A tyrosine on one of the helices of the bacterial ferric uptake regulation protein (Fur) was the landmark of this site, with an arginine and a lysine beside it and a proline-containing loop nearby.

Target sequence: MQRNTRQRAAICAALDAAGRPLSPAEVLAVAREQVPGLGQATVYRALKSLAEEQAIDTVALPGEAPRYEARRPQHHHHFKCTRCLRVFDVSGCPGGLAALTPPGFALEGHELVLYGRCDACTAAAA

The starting design was a helical minibinder of 66 residues: SRAKKIIKKYADLLKEEDPDEGEGVEAMAENALEGNDFEILEEIAEEDPELRKKMVEELKEALAAA

Structure prediction before any mutation:
């Protein structure tokens, strides 16, 4: 049973509006625009609960605390900016992944994470 | 792991006082360990129940010993 529907709605709205995975700190910053007194522990609890309910997706990058994004049905991947540390969605898949699979193996899935500089950080370096 | 046992110990104590806050602090601590993110640990300790400060002190000791 939800104890505060307004707080959960603000968190979901933050993820929907972002269009990319957000860290809990980023979620808190955006959600506080709608619920100024929103606490950190509340955001972490709500994100964990929403992910367990499969209402949102968890983005697990190696060696990092999880980020979260609005659930969407389309297969997609992620790009992490190594300068500002934000994570972005990448649509589509490269072809040819089956060719990397050893003979006799059946490919059942893949995960891709790209690393580099986002458009803002590339522009700032110019 | 030792850090996970510490989180469980203090999360259970916090949940006795306030289940929602205890779950939230538990989630914060788990995220801190998963990402090796000490800023999250400092954020847990900044709130003023003594139990949270003890939890963070034990976690820092466990992580430093590893």
């Amino acid at each position: 049973m939800q104890r505060n529907t307004r707080q959960r709605a603000a968190i979901c709205a933050a993820l929907d509006a972002a269009g990319r995975p957000l860290s809990p700190a980023e979620v808190l910053a955006v959600a506080r625009e709608q619920v100024p007194g929103l606490g950190q522990a509340t955001v972490y609890r709500a994100l964990k609960s929403l992910a367990e309910e499969q209402a949102i997706d968890t983005v697990a990058l190696p060696g990092e605390a999880p980020r979260y994004e609005a659930r969407r049905p389309q297969h997609h991947h992620h790009f992490k900016c190594t300068r500002c540390l934000r994570v972005f969605d990448v649509s589509g898949c490269p072809g040819g992944l089956a060719a990397l699979t050893p003979p006799g193996f059946a490919l059942e899935g893949h995960e891709l994470v790209l690393y580099g500089r986002c458009d803002a950080c590339t522009a700032a370096a110019a | 792991s030792r850090a996970k046992k510490i989180i469980k110990k203090y999360a259970d104590l916090l949940k006795e006082e306030d289940p929602d806050e205890g779950e939230g602090v538990e989630a914060m601590a788990e995220n801190a360990l998963e990402g090796n993110d000490f800023e999250i640990l400092e954020e847990i300790a900044e709130e003023d129940p003594e139990l949270r400060k003890k939890m963070v002190e034990e976690l820092k000791e466990a992580l430093a010993a590893a």

All structures and binding effects described here were inferred by computation, not observed in experiments. Each round altered the best design so far, called the template. Initially, the binder's second helix lay across the target's Tyr44, Arg45 and Lys48 and reached its Pro66, while the third helix met its Gln40.

Round 1 tried G24Y/G35N, and predicted binding was weaker. Both glycines sat in the binder's second helix, Gly24 grazing the target's Ala41, Tyr44 and Arg45, and Gly35 its Gly63–Ala65 loop. The variant could not be placed reliably, perhaps because these spots had little room for side chains.

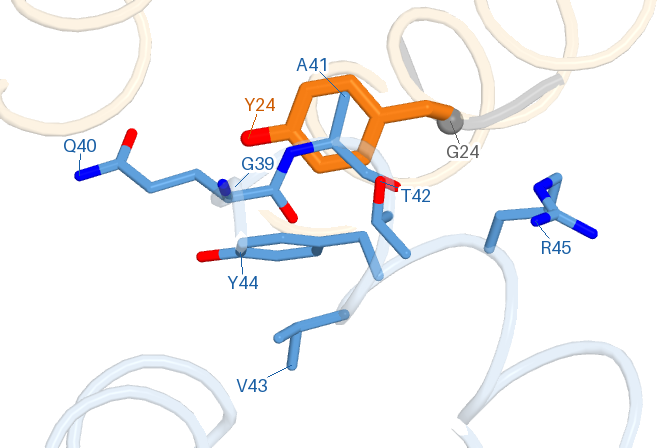
G24Y laid onto the earlier design's pose near target Ala41, Tyr44 and Arg45, with the old side chain gray, the new one orange and target residues blue. Throughout, dashed lines are the polar contacts of just the one model drawn; the text goes by what most predictions agree on, which may be fewer bonds.

In round 2, L13K/N31T/G35S/I44F was inferior by the score, and its placement was uncertain. The binder's Leu13 (first helix) and Ile44 (third) had made no steady target contact, whereas its Asn31 had rested against the target's Tyr44 and Pro66. Branched threonine may have fitted poorly there, but Gly35 was also replaced, and no single change could be blamed.

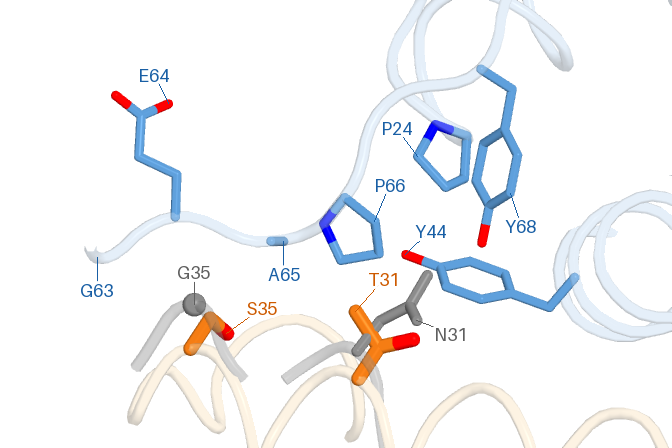
N31T/G35S near target Tyr44, Pro66 and Tyr68.

Round 3, D20L/A27F, left predicted binding about the same. In the second helix, Leu20 gave up aspartate's salt bridge to the target's Arg45 but kept touching it and added a backbone hydrogen bond. Phe27 met the target's Tyr44 and Lys48, as alanine had, while the binder's Glu30 lost its salt bridge to Lys48. Gains and losses may have cancelled.

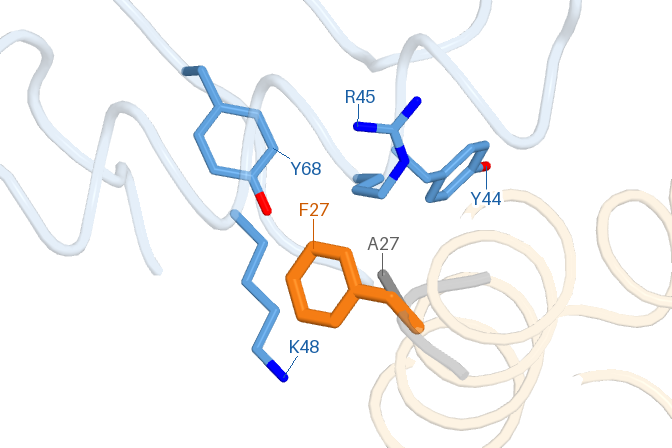
A27F beside target Tyr44, Arg45 and Lys48.

With V25A/M28A in round 4, the binder was predicted to bind more weakly and had no dependable pose. Its Met28 had spanned the target's Gln40, Ala41 and Tyr44, while Val25 only brushed Ala41. Trimming both probably removed useful nonpolar surface from the middle of the second helix.

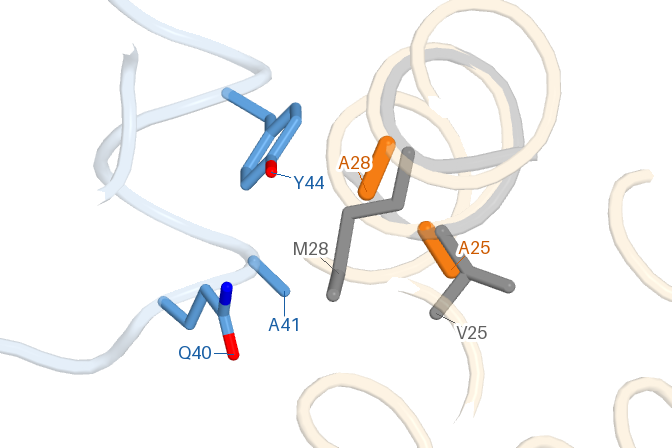
V25A/M28A facing target Gln40, Ala41 and Tyr44.

Round 5 combined D20E/E23W/E34D/E43Y, and predicted binding was weaker. The binder's Asp20 and Glu23 had flanked the target's Arg45, Glu34 had touched Pro66, and Glu43, in the third helix, had touched Gln40. The new aromatic rings may have been too bulky, though without a trustworthy pose that remained a guess.

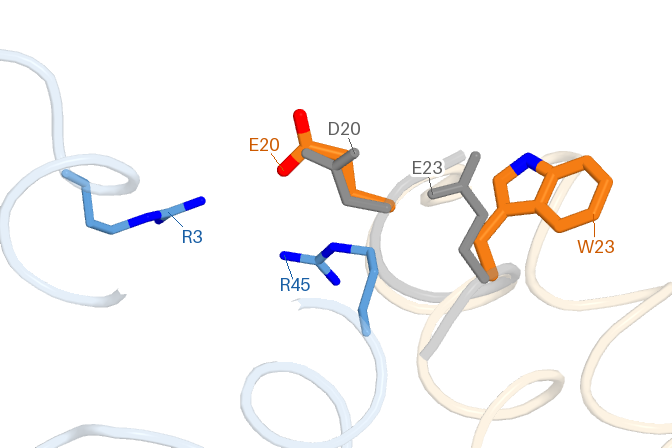
D20E/E23W near target Arg3 and Arg45.

Round 6 made the single change A27I, which was predicted to bind far more tightly and became the template. Alanine had reached the target's Tyr44 and Lys48; isoleucine reached Arg45 too, and the binder's Glu43 gained a hydrogen bond to Tyr44. Arginine and lysine have long hydrocarbon stems, so these residues plausibly formed a greasy cradle with the tyrosine ring that alanine had underfilled.

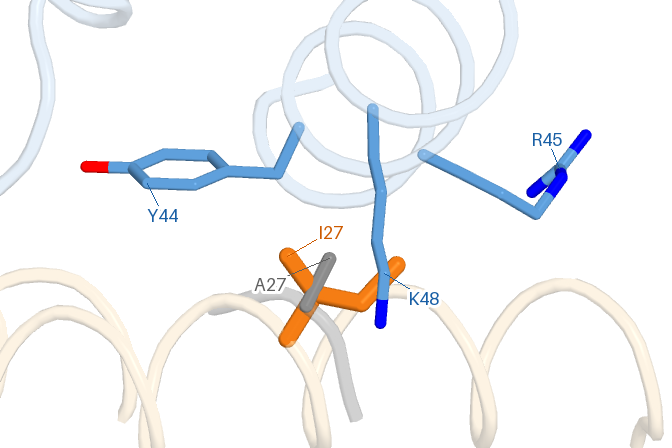
A27I among target Tyr44, Arg45 and Lys48.

D12K/D20E, in round 7, scored about level with the template. Position 12, in the first helix, made no steady target contact before or after. In this template Asp20 touched the target's Arg45 and formed a backbone hydrogen bond with it; the longer Glu20 added a salt bridge, with no evident net benefit.

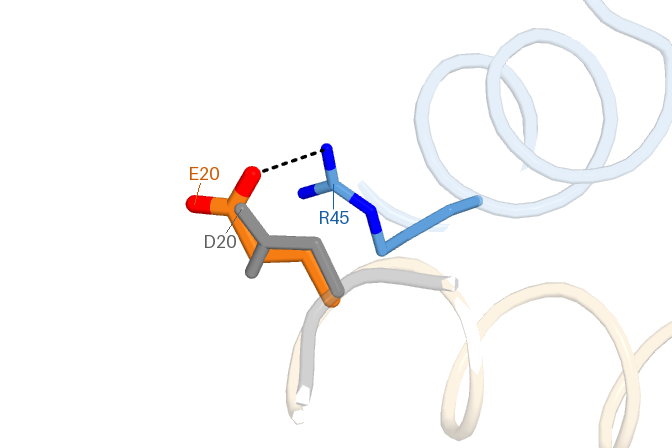
D20E beside target Arg45.

Round 8 brought D20E/N31Q/E34M/E43D, which was superior by the score and was carried forward. Glu20 again paired with the target's Arg45. Gln31 kept asparagine's contacts with Tyr44 and Pro66 and reached far enough to hydrogen-bond to the target's Tyr68. Met34 replaced a charged neighbor of Pro66 with a nonpolar one, a reasonable match for a proline ring. Asp43 still touched Gln40 but lost the hydrogen bond to Tyr44. The credit could not be divided, although round 7 hinted that Glu20 added little.

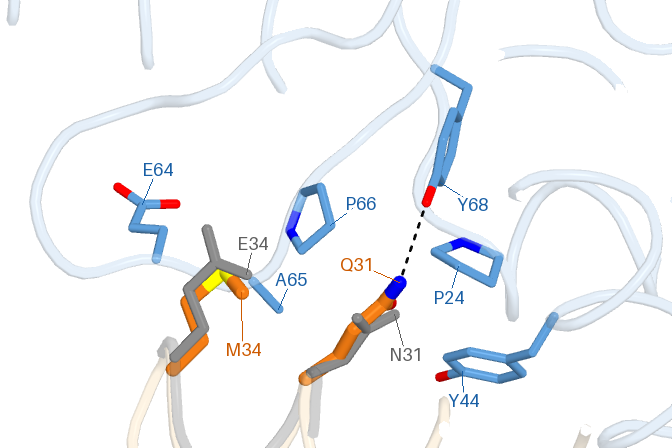
N31Q/E34M near target Tyr44, Pro66 and Tyr68.

Round 9's L33I made no appreciable difference to predicted binding. Although it sat in the second helix, neither side chain steadily touched the target.

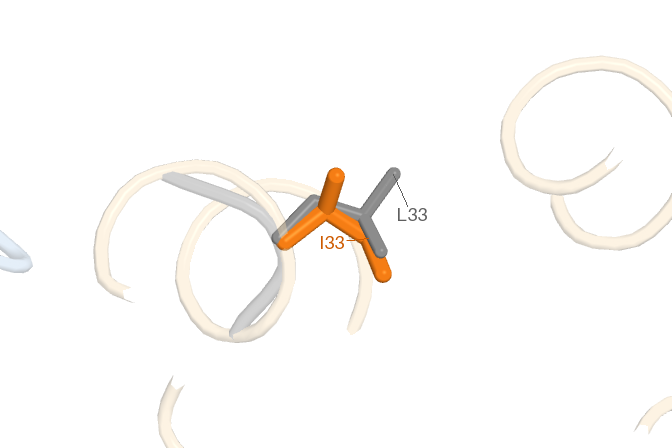
L33I, with no target residue close enough to draw.

For K5R in round 10, predicted binding was essentially unchanged. The swap preserved a positive charge in the first helix, away from the interface.

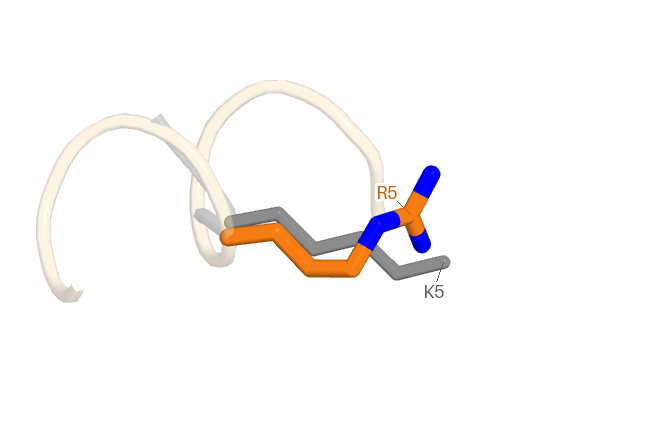
K5R, with no target residue within drawing range.

Round 11 tested the reversal E20D, which roughly tied with the template by the score. Aspartate lost the backbone hydrogen bond but kept the salt bridge to the target's Arg45, so either acid apparently served.

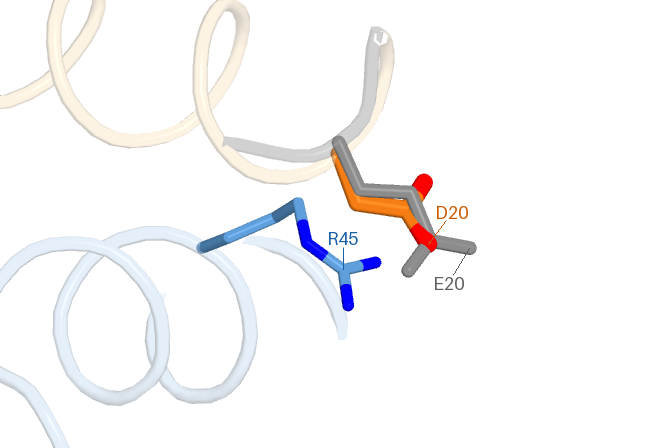
E20D next to target Arg45.

In round 12, E21W/V25W/M34H/G35Y was predicted to bind far more weakly, and no reliable pose emerged. The binder's Glu21 and Val25 had skimmed the target's Ala41, Met34 had lain against Pro66, and Gly35 had bordered the adjoining loop. Rings at both ends of the second helix may have crowded the interface or disturbed the binder's fold.

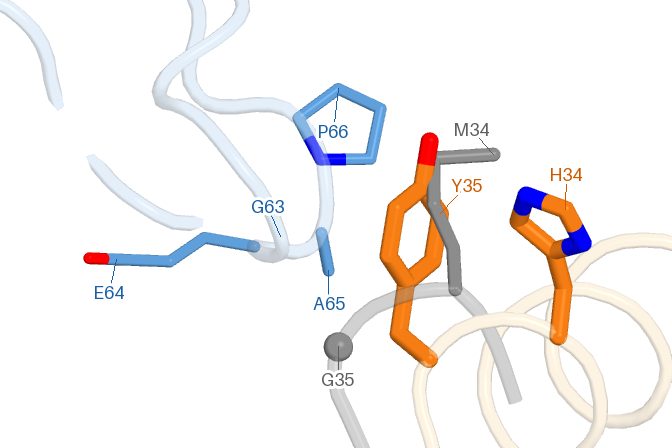
M34H/G35Y by the target loop from Gly63 to Pro66.

Round 13, Q31E/E47Y, was inferior by the score. Glu31 retained glutamine's contacts, including the hydrogen bond to the target's Tyr68. In the loop after the binder's third helix, Glu47 had grazed the target's Gly39 and Gln40, whereas Tyr47 hydrogen-bonded to its Arg32. The Glu30 salt bridge to target Lys48 also returned. These contacts did not explain the decline, though partly burying a charge at position 31 might have been costly.

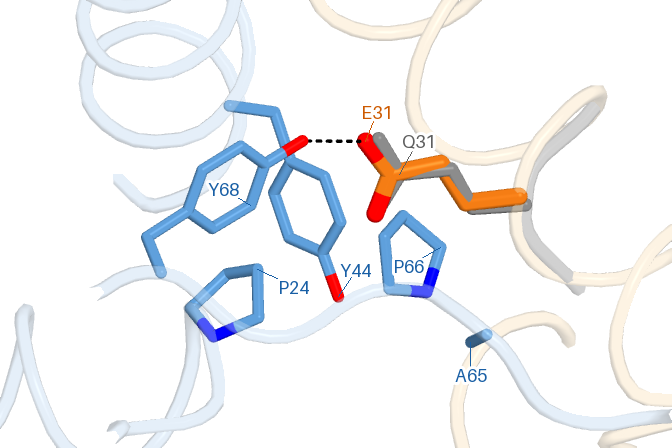
Q31E near target Tyr44, Pro66 and Tyr68.

After E47D in round 14, predicted binding held about steady. The shorter acid lost its faint contact with the target's Gly39 and Gln40, which seemingly had contributed little.

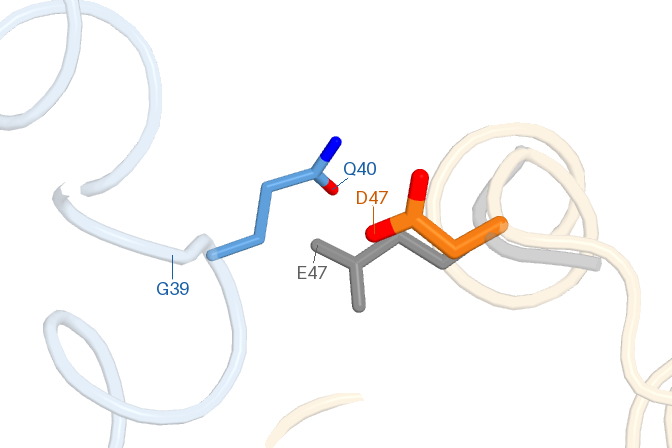
E47D near target Gly39 and Gln40.

Round 15 paired E20M/V25A, and predicted binding was far weaker. Met20 still touched the target's Arg45 but lost both the salt bridge and the backbone hydrogen bond; Ala25 brushed Ala41 much as valine had. Lost polar contacts may have mattered, yet uncharged Leu20, which had the backbone bond, was tolerated in round 3. V25A had also featured in round 4, so weakened support for the helix was another possibility.

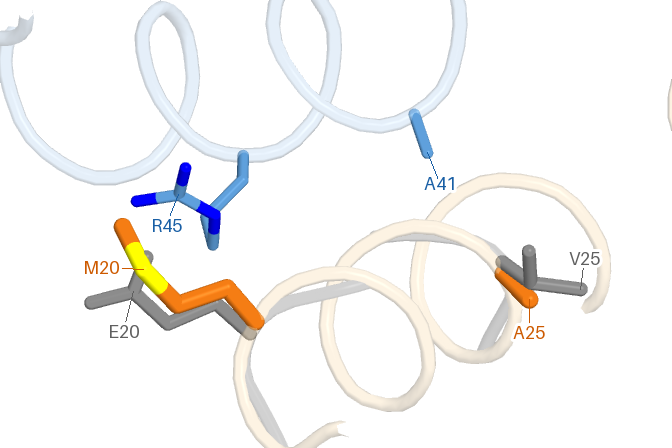
E20M/V25A near target Arg45 and Ala41.

R52K/K60L, in round 16, was predicted to bind more tightly and became the template. Both positions lay in the fourth helix, without steady target contact before or after. Elsewhere, the binder's Asp43 traded its packing against the target's Gln40 for a backbone hydrogen bond, and Glu47 now leaned on and hydrogen-bonded to Gln40. The effect was presumably indirect, perhaps a small shift within the binder.

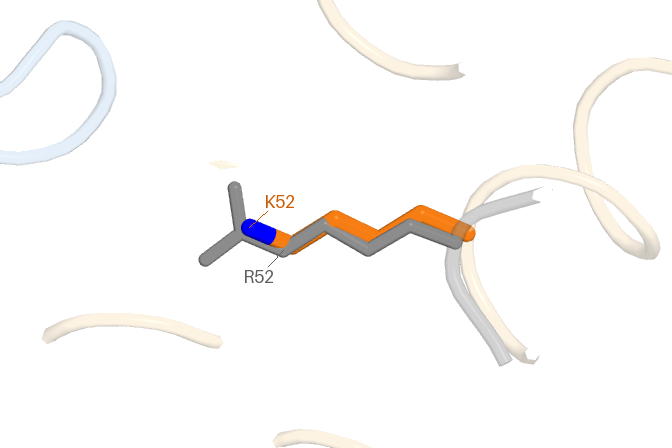
R52K, with no target residue near enough to show.

Round 17 tried M34I/E47Q, with little change in predicted binding. Ile34 touched the target's Ala65 instead of Pro66. Gln47 lost the hydrogen bond to Gln40 and only grazed it, while the binder's Asp43 swapped its backbone bond for another hydrogen bond and renewed packing with Gln40, possibly compensating.

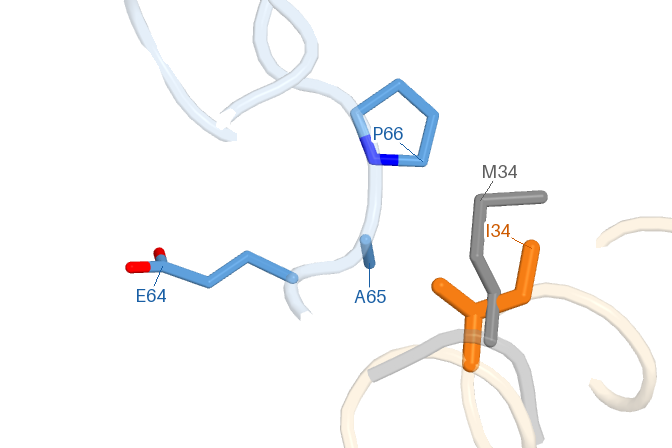
M34I beside target Glu64, Ala65 and Pro66.

The best design overall was that of round 16, carrying D20E/A27I/N31Q/E34M/E43D/R52K/K60L. It was predicted to bind far more tightly than the start, with a confidently modelled interface.

Final sequence: SRAKKIIKKYADLLKEEDPEEGEGVEIMAEQALMGNDFEILEDIAEEDPELKKKMVEELLEALAAA

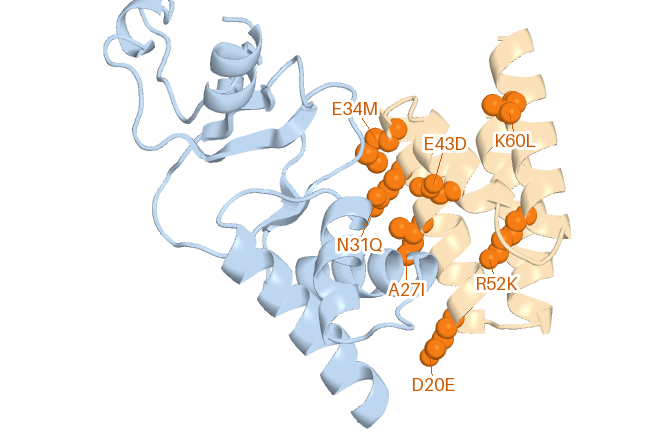
The final complex, with the target pale blue, the binder pale orange and side chains that differ from the start as orange spheres.

For this target, the predictions favored a helix laid across Tyr44. The clearest preference was for a medium-sized, branched hydrophobe at binder position 27, where isoleucine met the target's Tyr44, Arg45 and Lys48; phenylalanine, tried only with another change, brought no net gain. Beside it, the binder's Met28 covered the target's Gln40, Ala41 and Tyr44. On less direct evidence, the predictions favored a long neutral amide at 31 to reach Tyr68, a nonpolar side chain at 34 against the Ala65–Pro66 loop, either acid at 20 with Glu23 alongside Arg45, and polar groups at 43 and 47 around Gln40.

The predictions argued against combinations that replaced the binder's Gly24 or Gly35, trimmed Val25 or Met28, or put large rings at 21, 23, 25 or 43. Methionine at 20 and glutamate at 31 were also suspect. All of these were tried alongside other changes, so they were cautions rather than isolated effects.